# Fitting a helical minibinder to ThiS

How do you cover a greasy patch of protein when charges of both signs surround it? The bacterial sulfur carrier protein ThiS poses this problem, with a surface that mixes small hydrophobic side chains and an aromatic ring with glutamates, lysines and arginines.

Target sequence: MNIHVNGEPREVKEGVTIAALIEQIGLDPKKVAVERNREIVPRATLRDVAVEDGDTFEIVHFVGGG

Starting binder, 84 residues: QTLAEIIIREFEILLEKVDEGNVDKNFLKTAESAFKLYRRYRRRVRRRRSESEILEDDKFQRLFVLFHRLKRELKEKFGFEFED

Structure prediction before any mutation:
């Protein structure tokens, strides 16, 4: 399925969680702010919410990204 | 209205203008001023709060993301690059 992360298109497998996506792009899920489709994602839900086709993410590492 | 809320609103207005293609001659000056205000606010917050406190702050998280998104869209759509 196809999504956007920080303005870049990306293909990911069905069922991947937002936390797994963050790890796949080389970031620590405990140290990022995540916006999905223009809404902030609560940090407690990152491991439980699956990525959906057409999602647009802004994922910013707090240290060094800000 | 807090300073964080003021900056959030300014970034949202700027992003709406970028999305609509409604960028006038004063847009860059306004964007530069908003970025400077955000950077000053960010510096104050980082000096006074721990990382975990900042990461749990909804308004700071929104500012953090809006800042990054606005910078990226200005670069992609108009070739303007802004400092972190």
């Amino acid at each position: 399925m196809n999504i956007h992360v920080n303005g870049e298109p990306r293909e990911v497998k069905e069922g991947v969680t937002i936390a797994a996506l963050i790890e796949q792009i080389g970031l620590d899920p405990k140290k990022v702010a995540v916006e999905r489709n223009r809404e902030i994602v609560p940090r407690a839900t990152l491991r439980d919410v699956a990525v959906e086709d057409g999602d647009t993410f802004e994922i910013v590492h707090f240290v060094g990204g800000g | 209205q807090t300073l964080a809320e003021i900056i959030i609103r300014e970034f949202e207005i700027l992003l709406e203008k970028v999305d609509e293609g409604n960028v006038d001659k004063n847009f860059l000056k306004t964007a530069e001023s908003a970025f400077k205000l955000y950077r000053r606010y960010r510096r104050r917050v980082r000096r006074r709060r721990s990382e975990s406190e900042i990461l749990e702050d909804d308004k700071f998280q929104r500012l953090f993301v809006l800042f990054h998104r606005l910078k990226r869209e200005l670069k992609e759509k108009f070739g303007f690059e802004f400092e972190d």

Nothing here is measured in a lab: a prediction model supplies the structures and calls each effect. Every round applies swaps to the current lead, initially the starting binder. Residues belong to the binder unless marked as the target's.

## Round 1: R42Y/R72Q

Arg42 in helix 2 has no stable contact, while Arg72 in helix 4 touches target Asn6 and forms a salt bridge with target Glu58. Incorporating R42Y/R72Q is predicted to reduce affinity sharply. No reliable binding arrangement emerges. Losing the bridge may be responsible, but neither swap is tested alone.

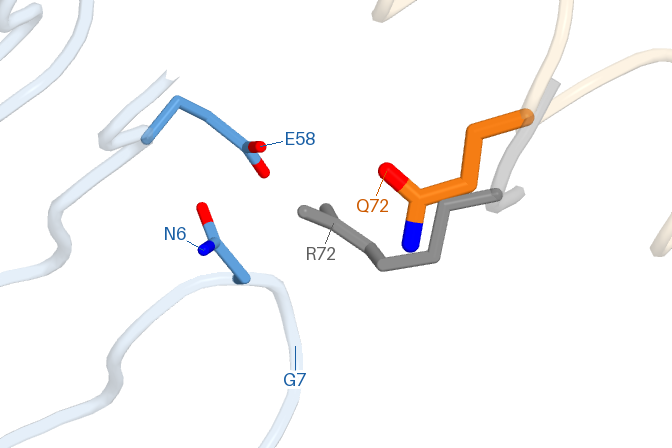
R72Q, with the old side chain gray, the new one orange, and target Asn6, Gly7 and Glu58 blue. Dashes in these pictures mark polar contacts in a single prediction; some don't hold up in repeat predictions, and the text doesn't count them.

## Round 2: Q61A

Gln61 in helix 4 rests against target Ala33 and Ile40. The modeled complex suggests that Q61A leaves binding about unchanged. Alanine still reaches target Ile40, so the glutamine amide probably contributes little.

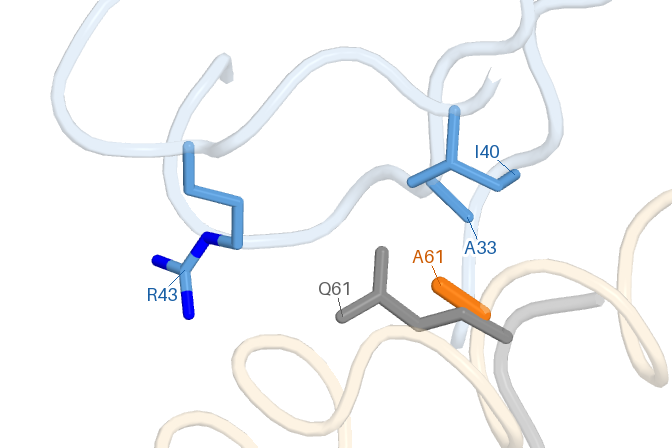
Q61A beside target Ala33, Ile40 and Arg43.

## Round 3: R62W/H68T

In helix 4, Arg62 pairs with target Glu35 and His68 touches target Val60. R62W/H68T is likely a setback. The binder's placement becomes uncertain, possibly because it loses a charge pair, some packing, or both.

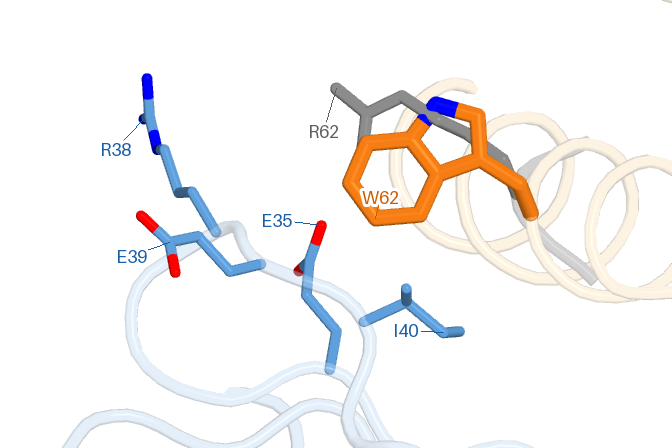
R62W near target Glu35, Arg38 and Ile40.

## Round 4: Y38K

Tyr38 in helix 2 makes no lasting target contact. The computed binding call for Y38K is no change. Lysine only grazes target Gly66, suggesting a peripheral position.

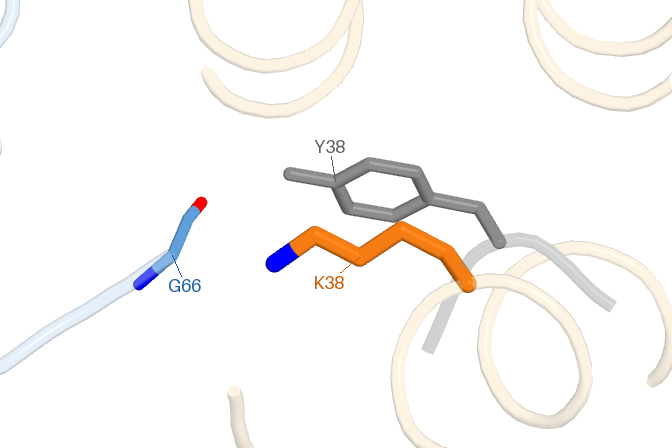
Y38K beside target Gly66.

## Round 5: F60H/F67R

In helix 4, Phe60 leans on target Phe62, while Phe67 has no consistent partner. Incorporating F60H/F67R is not expected to alter affinity. His60 keeps the ring contact and hydrogen-bonds to the target's Gly65 backbone, and Arg67 brushes target Gly66. Contacts with this presumably flexible tail may be worth little here.

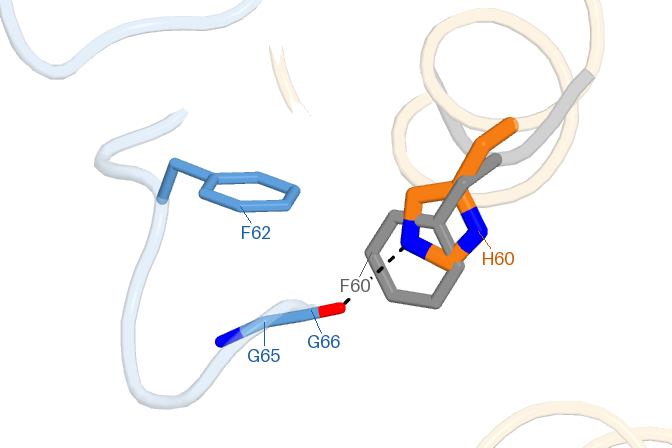
F60H near target Phe62, Gly65 and Gly66.

## Round 6: E51K/F64L

Glu51 in helix 3 touches target Phe62 and Val63, and Phe64 in helix 4 covers target Val60, His61 and Phe62. The model suggests that E51K/F64L does not change binding. Lys51 disengages, while Leu64 retains target Phe62, so a ring seems dispensable at position 64.

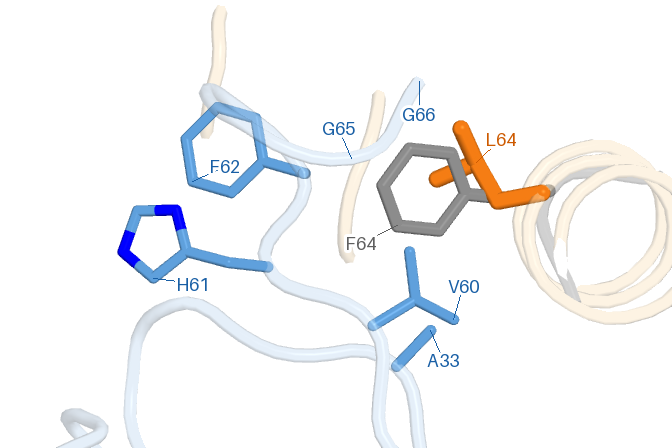
F64L among target Ala33, Val60, His61 and Phe62.

## Round 7: S52D/F64L

Ser52 in helix 3 has no regular contact, and Phe64 again starts against target Val60, His61 and Phe62. S52D/F64L is likely an improvement and becomes the current lead.

Leu64 sits against target Ala33 and Phe62, Asp52 just reaches target Arg43, and Glu51 gains a salt bridge to target Lys31. Extra negative charge may suit this basic edge, though neither swap's contribution is isolated.

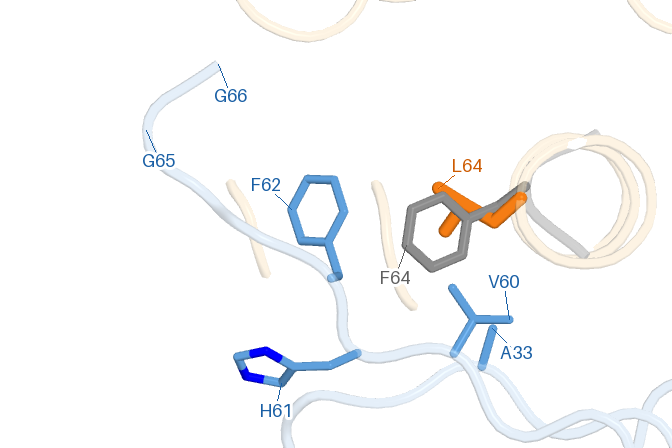
F64L near target Ala33, Val60 and Phe62.

## Round 8: Q61Y

Gln61 still lies against target Ala33 and Ile40. The predicted binding call for Q61Y is a gain, and the swap is kept.

Tyrosine preserves both contacts, adds target Arg43, and hydrogen-bonds to the backbone of target Val34 and Val41. Since alanine makes no difference here, the benefit probably comes from what tyrosine adds: a broad ring for packing, tipped with a hydroxyl that can reach backbone partners.

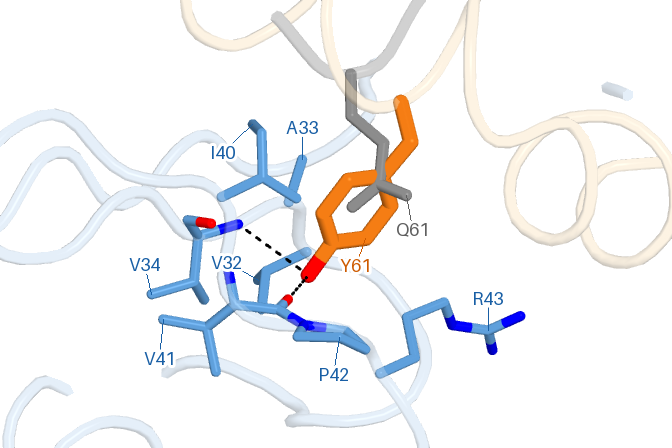
Q61Y among target Ala33, Val34, Ile40, Val41 and Arg43.

## Round 9: L55Y

Leu55 in helix 3 nestles against target Lys31 and Arg43. Incorporating L55Y is predicted to cut affinity greatly. Tyrosine keeps both neighbors and adds target Lys30, so the contacts alone do not explain the drop.

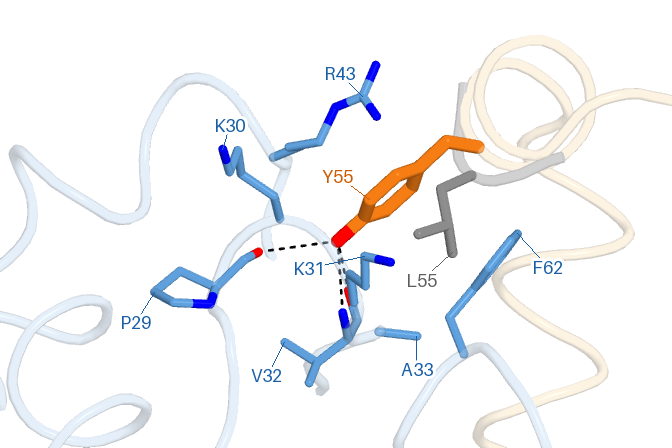
L55Y beside target Lys30, Lys31 and Arg43.

## Round 10: E56D/V65R

Glu56 in helix 3 pairs with target Arg43, and Val65 in helix 4 sits on target Ala33, Val34, Glu35 and Val60. Modeling suggests that E56D/V65R loosens binding severely. No trustworthy complex results. Arginine may be too large for valine's niche, or aspartate too short for the bridge.

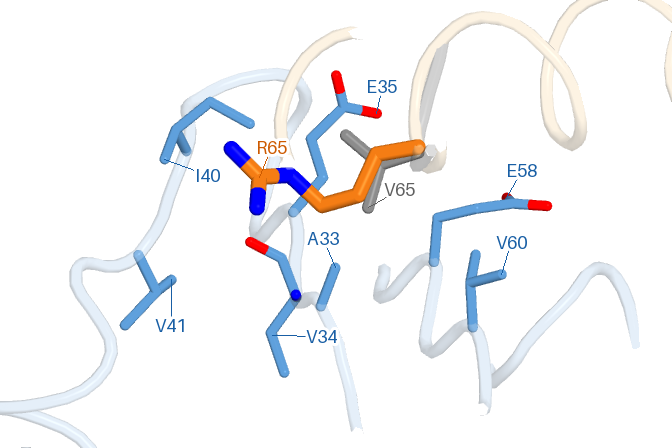
V65R, laid onto the earlier design's pose, near target Ala33, Val34, Glu35 and Val60.

## Round 11: E76N

Glu76 in helix 4 only skims target Asn6 and Gly7. E76N is likely a major setback. Asn76 has no persistent partner, but losing such faint contacts hardly accounts for the result.

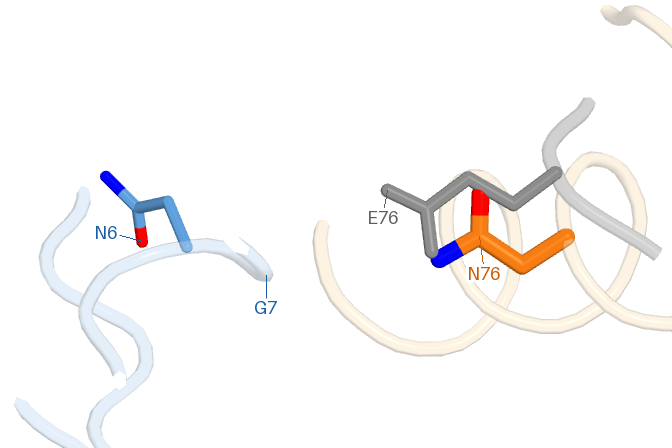
E76N beside target Asn6 and Gly7.

## Round 12: R46M

Arg46 in helix 2 touches target Phe62 and hydrogen-bonds to the target's Val63 backbone. The computed call for R46M is a binding gain, so it joins the current lead.

Methionine meets target Phe62 and Gly64. Nearby, Glu51 gains a hydrogen bond to that glycine's backbone, and Leu55 returns to the ring. A flexible, uncharged chain plausibly suits this aromatic patch.

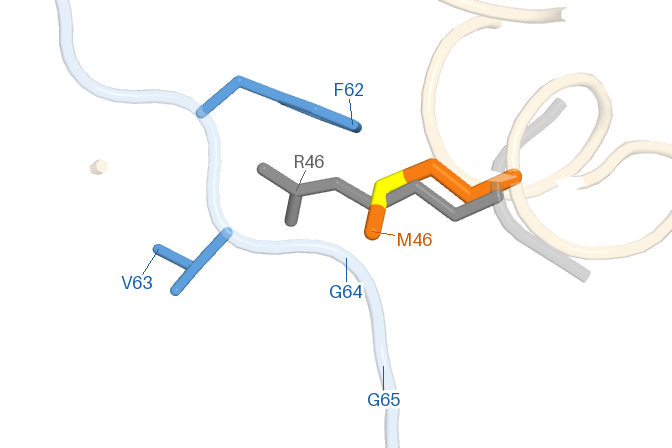
R46M near target Phe62, Val63 and Gly64.

## Round 13: R42V/H68Q

Arg42 remains unengaged, while His68 touches target Asn6, Glu58 and Val60, hydrogen-bonding to the glutamate. Incorporating R42V/H68Q is expected to reduce affinity steeply.

Val42 grazes target Phe62. Gln68 hydrogen-bonds to target Asn6, Glu58 and the Ile59 backbone, but Val65 and Arg72 lose their packing against target Glu58. The new bonds may not repay that loss, though either swap could be responsible.

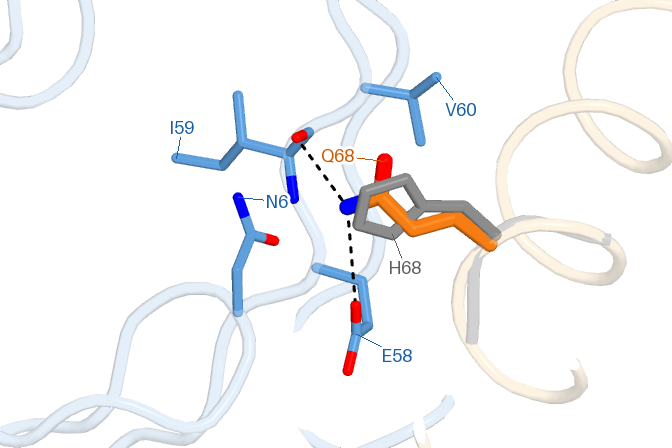
H68Q among target Asn6, Glu58, Ile59 and Val60.

## Round 14: E51K

Glu51 now contacts target Phe62 and Gly64, including the backbone hydrogen bond. The modeled complex suggests that E51K loosens binding.

Lysine touches target Phe62 and Val63 but loses that bond. The starting binder lacks it anyway, which may explain why this swap, paired with F64L, is tolerated in round 6.

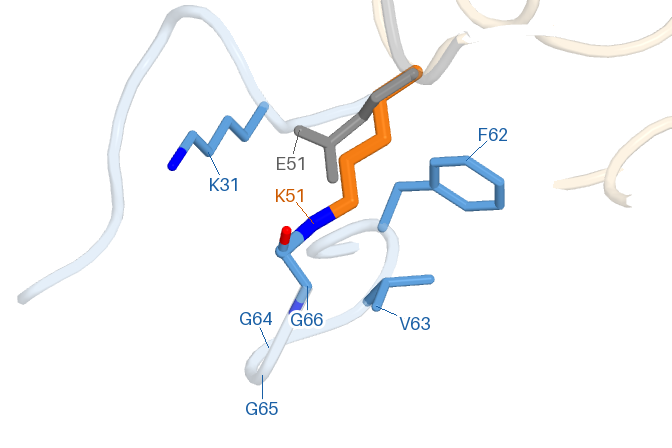
E51K near target Phe62, Val63 and Gly64.

## Round 15: E76N

With Met46 in place, Glu76 still lightly brushes target Asn6 and Gly7. E76N is again likely a setback, though a smaller one. Asparagine again disengages, and the contacts leave the penalty unexplained. Its weaker preference for helices is one possibility.

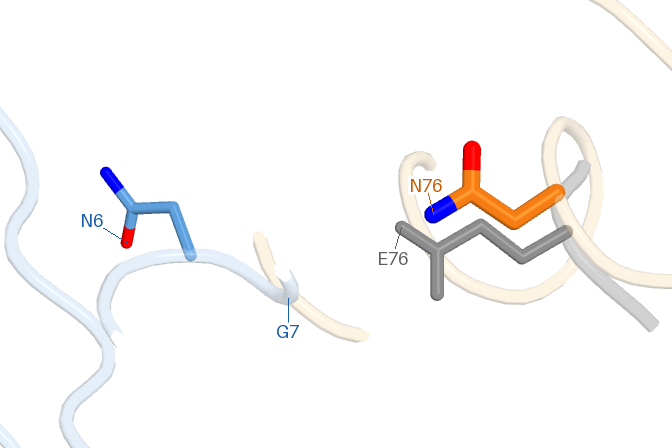
E76N with target Asn6 and Gly7.

## Round 16: L55I/R62I

Leu55 touches target Lys31, Arg43 and Phe62, and Arg62 now rests on target Ile40. The predicted binding call for L55I/R62I is a large loss.

Ile62 keeps its neighbor. Ile55 meets target Lys30 and Phe62, and its backbone hydrogen-bonds to target Arg43, but Glu51 loses its hold on target Phe62 and Gly64. Together with L55Y, this hints that leucine's shape matters, although R62I may contribute.

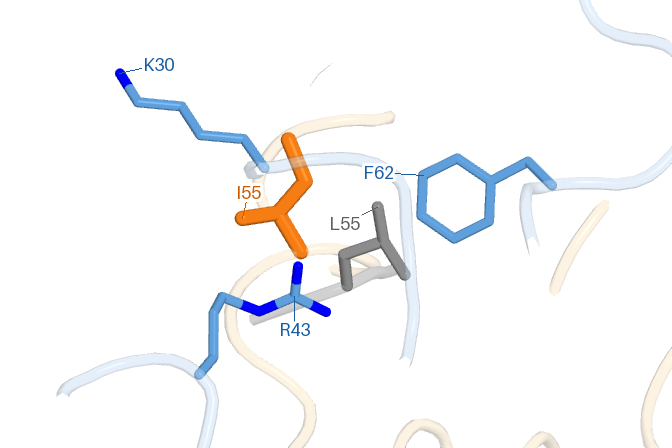
L55I near target Lys30, Arg43 and Phe62, with the old binder laid onto the new pose.

## Round 17: D58P/F60M

Early in helix 4, Asp58 has no stable target partner and Phe60 touches target Phe62. D58P/F60M is likely an improvement, and both swaps are kept. Neither new residue steadily engages ThiS, so the contacts offer no explanation. Proline might help by stiffening the start of the helix.

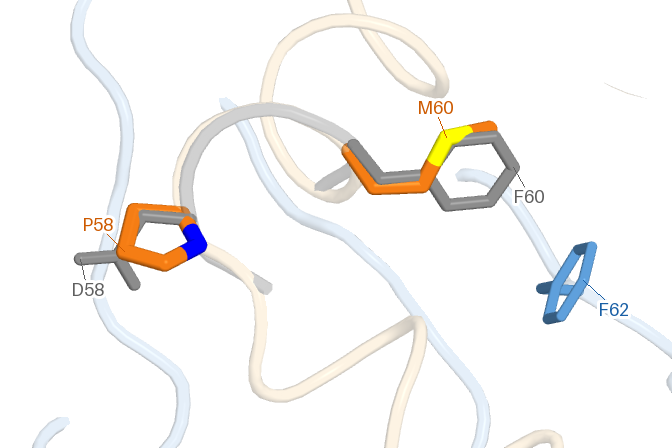
D58P and F60M with target Phe62.

## What ThiS wants from a binder

The best design carries R46M/S52D/D58P/F60M/Q61Y/F64L. Its interface is confidently modeled and predicted to be far better than the starting one.

Final sequence: QTLAEIIIREFEILLEKVDEGNVDKNFLKTAESAFKLYRRYRRRVMRRRSEDEILEDPKMYRLLVLFHRLKRELKEKFGFEFED

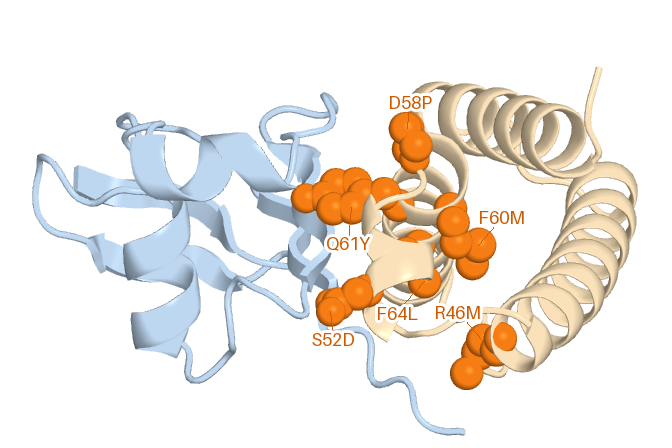
The final complex, with ThiS pale blue, the binder pale orange, and changed side chains as orange spheres.

The predictions favor a largely hydrophobic center on helix 4. Tyrosine at 61 combines packing with hydrogen bonds to the target backbone, while leucine at 64 and compact valine at 65 cover target Ala33. Nonpolar Met46, Ile54 and Leu55 join Leu64 around target Phe62.

At the rim, the favored design matches charges. Asp52 and Glu56 pair with target Arg43, Asp19 and Glu73 with target Arg38, and Arg69 with target Glu35. His68 and Arg72 both engage target Glu58.

The predictions argue against tyrosine at 55, asparagine at 76, and lysine at 51 once its glutamate bonds to the target's tail. More tentatively, because the evidence comes from paired swaps, they discourage isoleucine at 55, arginine at 65, and replacing His68 or Arg72.